# Designing a minibinder for a DUF192 protein

The target is a DUF192 domain-containing protein from Cyanobacteriota.

Target sequence: MTERALRSPGRWVLWMLSGMLLLGCGGFAWEASGPIAQLPREGQTLPIEARAILGGETIYLEVARSPQQQAIGLMFRSDLAPDRGMVFPFESQRIARFWMKNVSIPLDMLFVRDEEIVAIEANVPPCNEDSCPLYGPSDVPVDVVIELAGGRADELGVHVGDRVAIEPLER

Starting binder: QFSEEEIAKALQRFFNKNDLPGQIFFDDDPEYGLSSYFDEEDEDLSPETRRIKEEFERLKDELGL

All structures and effects described here are computed predictions of the binding interface, not measurements.

## L20A, Q23F and Y32S

The first candidate changes three binder loop residues. L20 rests on target I36, and Y32 lies against target P67 and hydrogen-bonds to Q70. Q23 reaches among target A71, F98 and W99, hydrogen-bonding to E147 and the G73 backbone.

The model suggests that these changes leave affinity lower than before, so the starting design remains the template, the best so far on which each candidate is built. No reliable pose emerges, and the loss cannot be traced to any one change.

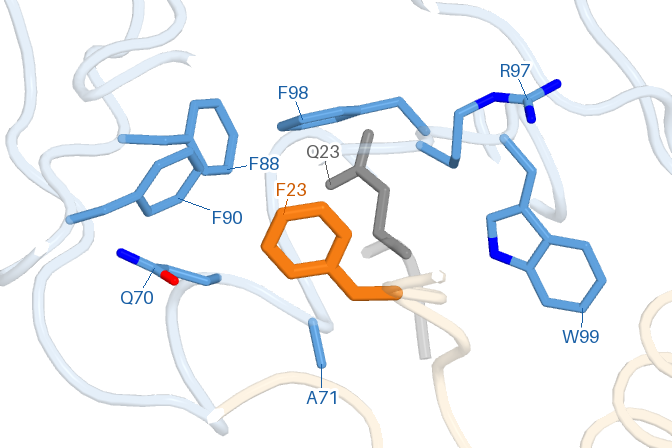
Q23F near target A71, F98 and W99, with the old side chain gray, the new one orange and target residues blue. Only one of the repeated predictions is pictured each time, with dashes for its possible hydrogen bonds; the description keeps to bonds found in a majority of the models.

## K9R and Q23R

Binder K9, in the first helix, only grazes target S131, while Q23 hydrogen-bonds to target E147.

Introduced together, K9R and Q23R improve predicted affinity, and this becomes the template. R9 still only grazes S131. R23 forms a salt bridge with E147, hydrogen-bonds to the target's W99 backbone and adds contact with I72, M75 and V103. Arginine's long stem and charged tip plausibly suit a greasy pocket containing an acid, though the changes are not tested apart.

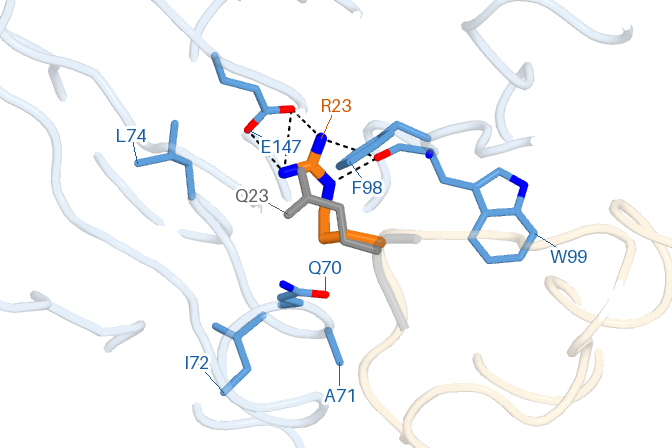
Q23R with target A71, I72, F98, W99 and E147.

## I24T

Binder loop residue I24 nestles against target Q70, F90 and F98.

Modeling suggests that the binder loses affinity upon I24T, so the template stands. Threonine keeps only F98, and is probably too small and polar for this aromatic patch. Elsewhere, binder F25 gains target L134, but F15 loses target W99 and S36 its hydrogen bond to target Q68.

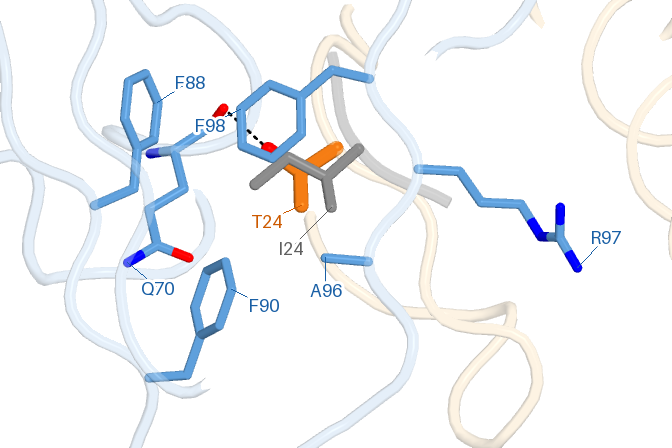
I24T beside target Q70, F90 and F98.

## L20I

Binder L20 makes a hydrophobic contact with target I36.

With L20I, the binder is predicted to bind about as tightly as the template, which is kept. Isoleucine meets the same partner, and binder P21 picks up target M75. This spot seems indifferent to where the side chain branches.

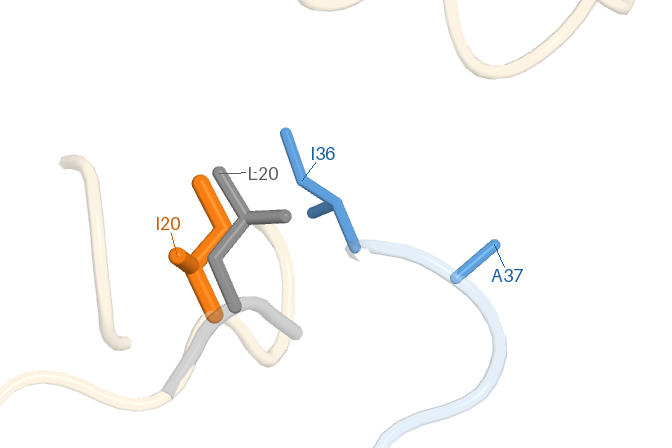
L20I beside target I36 and A37.

## A8G and F26Y

Binder A8, in the first helix, touches target L134, and F26 lies over target F90, R94 and A96.

The pair appears to impair binding in the model and is dropped. Y26 keeps those neighbors and adds a hydrogen bond to target Q70, while G8 all but loses L134. Glycine may also loosen the helix, but either change could be responsible.

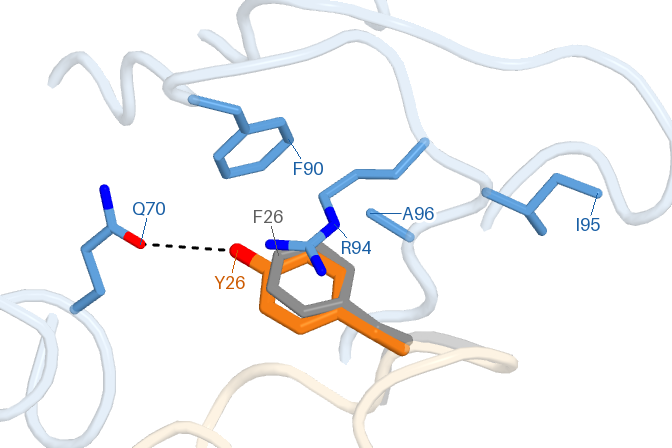
F26Y among target Q70, F90, R94 and A96.

## R13M, R23M and F26T

Binder R13 skims target D130 and S131 from the first helix, R23 pairs with target E147, and F26 covers target F90, R94 and A96.

Introducing these changes is expected to lower binding, so none is kept. M13 settles against D130, but M23 cannot form the salt bridge and T26 retains only R94. The pose shifts, and binder I24 leaves F90. Lost charge pairing and lost packing may both contribute.

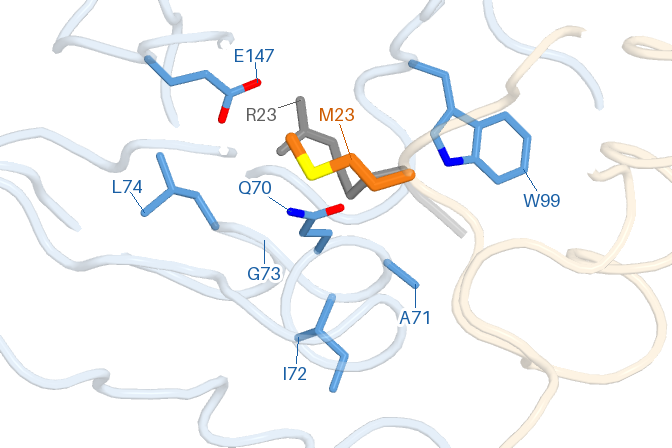
R23M near target A71, W99 and E147.

## D39P

Binder D39 sits in a loop with no lasting target contact.

The model suggests that D39P leaves affinity about where it was, and the template is unchanged. Proline makes no steady contact either, though binder P21 gains target M75. The loop apparently tolerates a stiffer backbone here.

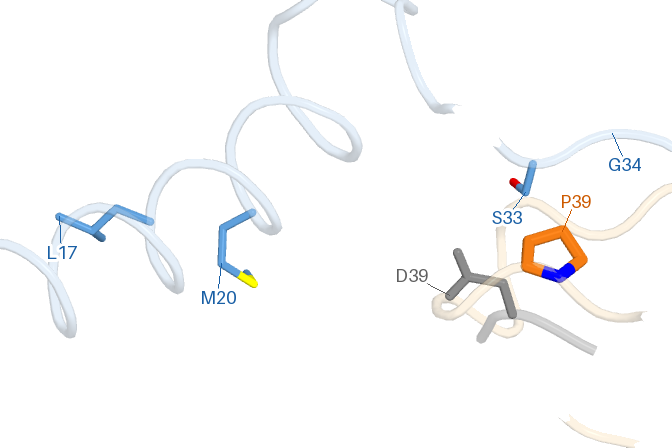
D39P with target L17, M20, S33 and G34.

## F25K and F26H

Binder F25 pairs its backbone with target R97, next to F26 on target F90, R94 and A96.

Together, F25K and F26H compromise predicted affinity and are set aside. K25 keeps the backbone bond, and H26 keeps its neighbors while adding a hydrogen bond to the target's I95 backbone. The contacts do not explain the loss, although a lysine near target R97 could be electrostatically unwelcome.

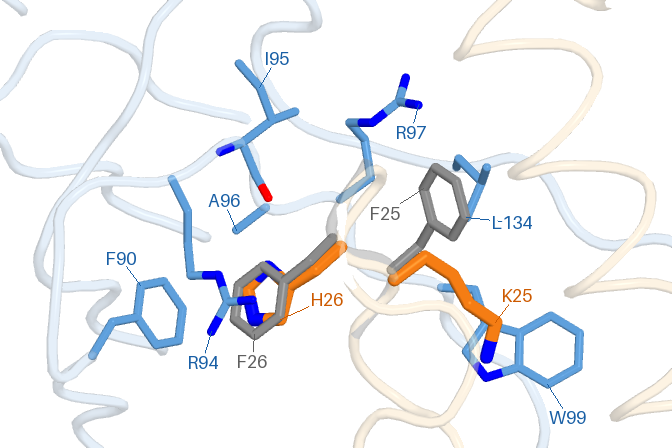
F25K and F26H near target F90, R94, I95, A96 and R97.

## E5D, R23Q and D29G

Binder E5, in the first helix, brushes target R97 and L134, and loop residue D29 brushes target R94. R23 holds the salt bridge to target E147.

Modeling suggests that the binder loses a great deal of affinity, and the template stays. No dependable pose is found. The starting design docks with Q23, so that reversion alone seems an unlikely explanation; aspartate in a helix and glycine in the loop may add instability.

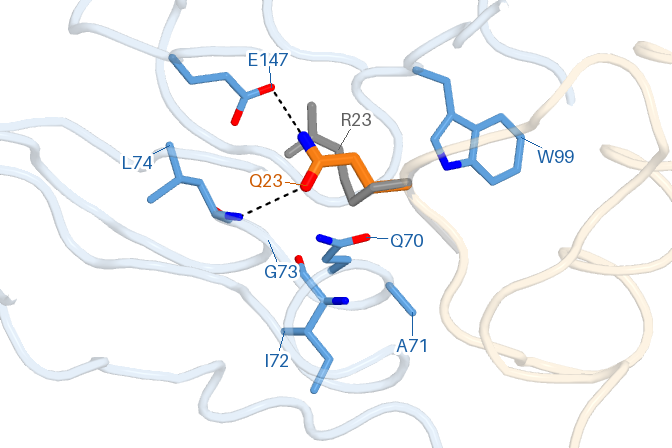
R23Q near target A71, W99 and E147.

## R23T

Here binder R23 changes alone. Besides pairing with target E147, it lies along target I72, M75, F98 and V103.

With R23T, the binder is predicted to bind more loosely, so arginine stays. Threonine preserves the backbone pairing with target A71 and W99 and still touches F98, but loses E147, I72, M75 and V103. This isolates position 23 and suggests that reach, charge or both matter.

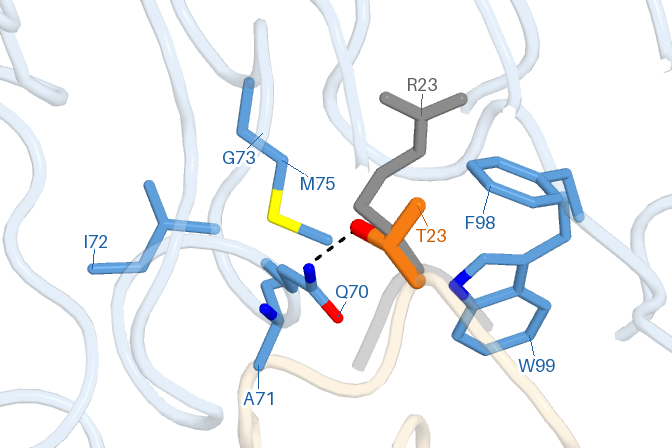
R23T among target A71, I72, M75, F98 and W99.

## R13K and R23Q

Binder R13 lies at the fringe of target D130 and S131, while R23 is salt-bridged to target E147.

These changes appear to weaken modeled binding and are not carried forward. K13 has no stable partner. Q23 hydrogen-bonds to E147 and the target's L74 backbone but loses I72, M75 and V103. A neutral amide is probably a poorer match than arginine, though R13K may contribute.

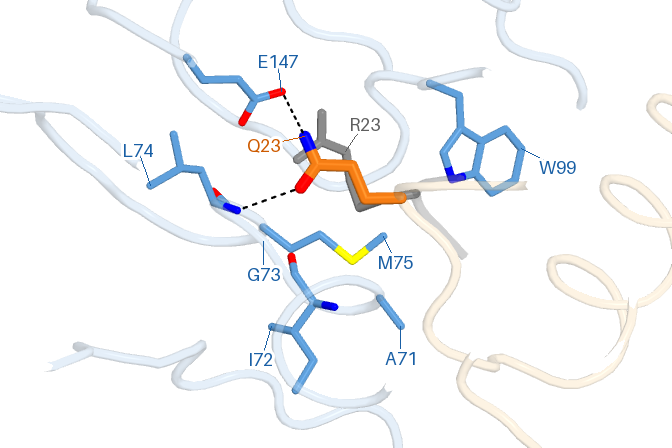
R23Q with target L74, M75, W99 and E147.

## I24L and D28M

Binder I24 contacts target Q70, F90 and F98, and D28, in the same loop, forms a salt bridge with target R94.

Introducing both changes is predicted to reduce binding, leaving the template in place. Leucine keeps isoleucine's partners and adds target A96, whereas M28 finds no consistent contact. The missing salt bridge is the likelier cost, but leucine is not tested alone.

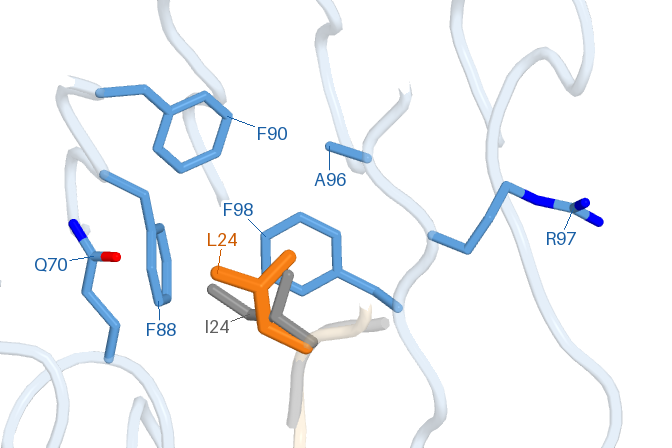
I24L among target Q70, F90, A96 and F98.

## P21V, S36A and I52L

Binder P21 sits against target L39 and A71, S36 hydrogen-bonds to target Q68, and I52, in the second helix, leans on target I36.

The model suggests that affinity falls far below the template's, and the candidate is discarded. There is no trustworthy pose to inspect. Proline may help shape the binding loop, but the three effects cannot be separated.

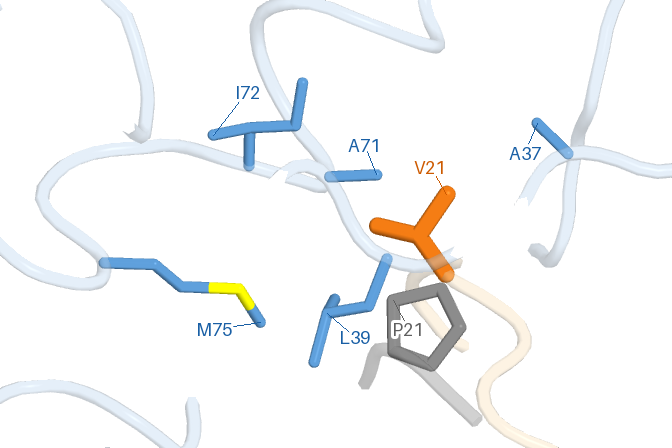
P21V near target L39, A71, I72 and M75.

## D19V and S46L

Binder D19 pairs its backbone with target L39 and its charge with target R41. Loop residue S46 just reaches target P35.

Introduced into the binder, D19V and S46L severely compromise predicted affinity, and neither is kept. The complex cannot be modeled with confidence. Valine cannot make the salt bridge, and leucine may disturb the approach to the second helix; both explanations are tentative.

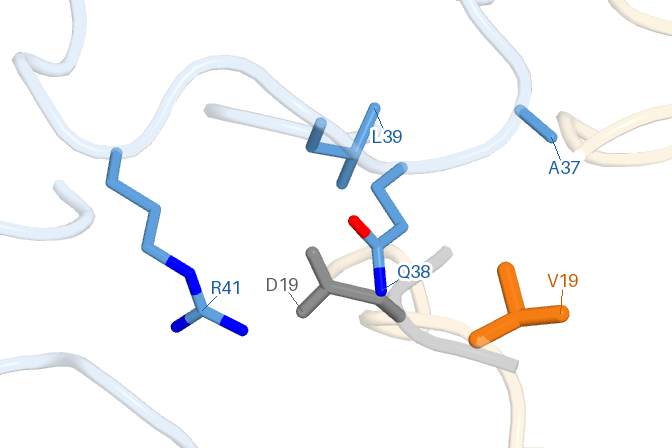
D19V near target Q38, L39 and R41.

## R23Q and T49A

Binder R23 bridges to target E147, and T49, in the second helix, hydrogen-bonds to the target's P35 backbone.

Modeling suggests that the binder loses affinity, so the template holds. The pose shifts: Q23 keeps its backbone pairing and target F98 but misses E147, and A49 drops out of contact. Each lost polar link could contribute.

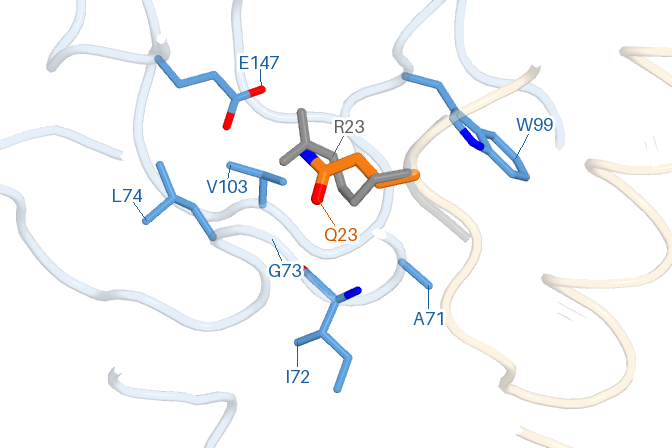
R23Q with target A71, W99, V103 and E147.

## G22H

Binder loop residue G22 has no side chain and hydrogen-bonds to target A71, backbone to backbone.

With G22H, the binder is predicted to bind more tightly, and this becomes the template. Histidine keeps the backbone bond and lays its ring against target W99 and K101. Binder P21 and F25 also gain target M75 and L134, respectively. The ring probably covers surface that glycine leaves unused.

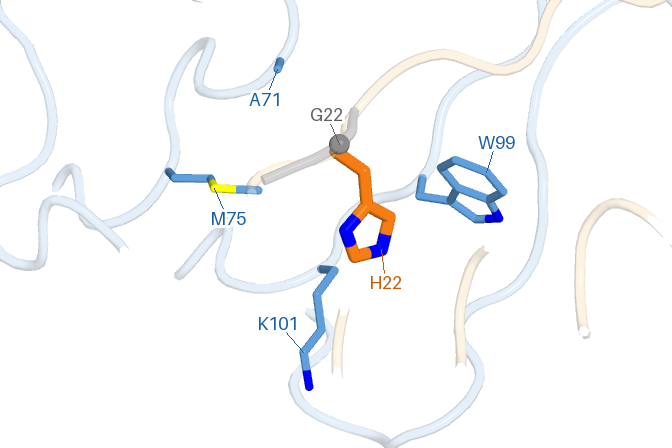
G22H with target A71, M75, W99 and K101.

## F26D, D27P and S36A

Binder F26 lies over target F90, R94 and A96, D27 makes glancing contact with target I95, and S36 hydrogen-bonds to target Q68.

The combination appears to improve binding in the model and becomes the template. D26 forms a salt bridge with R94, both D26 and P27 contact I95, and A36 rests against target P67 and Q68. Binder Y32 now meets F90 and R94, and I24 meets A96, perhaps compensating for the departed ring. This repacking seems to outweigh losses that include binder E4's salt bridge to target R97 and R23's backbone bond to target A71. No single change can be credited.

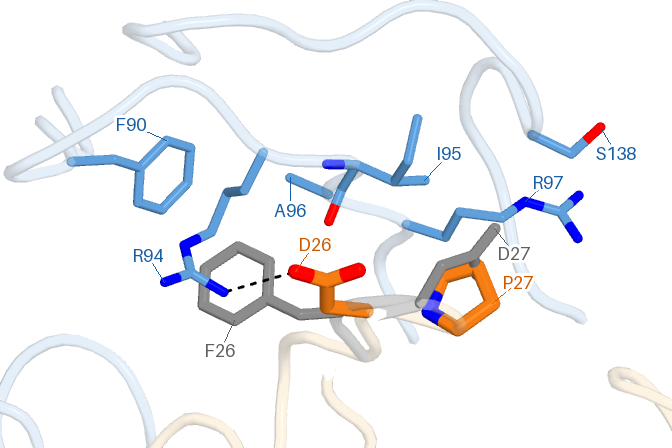
F26D and D27P near target F90, R94, I95 and A96.

## R23A, S35A and E40D

Binder R23 contacts target M75, F98 and V103 and pairs with E147. Loop residues S35 and E40 only skirt target P67 and S33, respectively.

Introducing these changes is expected to lower binding sharply, so the template is retained. The pose shifts, A23 keeps only its backbone bond to target W99, and A35 and D40 lose touch with the target. Emptying the arginine's pocket is the likeliest cause, consistent with R23T.

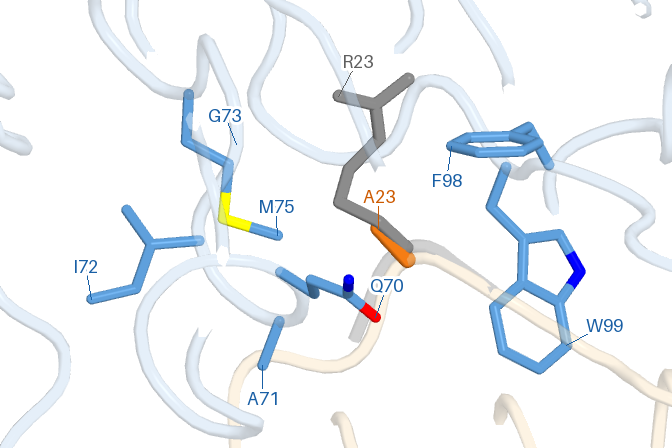
R23A among target A71, M75, F98 and W99.

## The final design

The best design carries K9R, G22H, Q23R, F26D, D27P and S36A. It has a confidently modeled interface and is predicted to bind far better than the start.

Final binder: QFSEEEIARALQRFFNKNDLPHRIFDPDDPEYGLSAYFDEEDEDLSPETRRIKEEFERLKDELGL

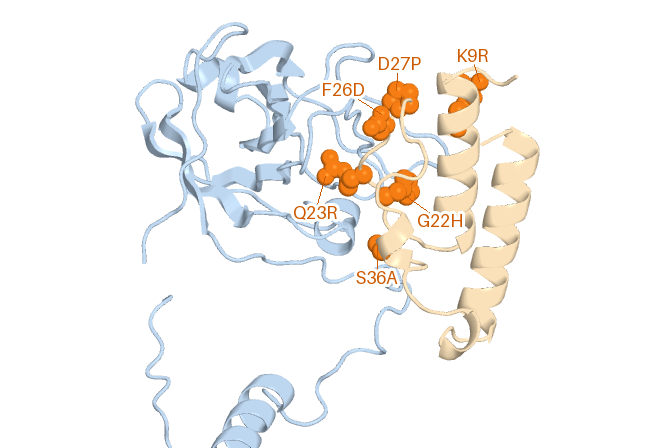
The final complex, with the target pale blue, the binder pale orange and side chains that differ from the start as orange spheres.

## What this target wants

The predictions favor a binder loop whose backbone pairs with target L39, A71, R97 and W99. At its center, they favor arginine at binder position 23, running past target M75, F98 and V103 to E147. Histidine at 22 covers target W99, and a sizeable hydrophobic residue at 24 suits target F90 and F98. Target R94 welcomes nearby acids, here binder D26 and D29, with P27 against target I95 and Y32 against target F90.

Around this core, binder Q12, F15 and F25 contact target W99, P21 meets target L39 and I72, and L20, Y37, F38 and T49 surround target I36. Leucine or isoleucine serves at position 20.

The predictions disfavor shorter, uncharged residues at 23 and threonine at 24. Replacing binder D19 or P21, or removing the acid at 28, also looks risky, though that evidence comes only from combined changes.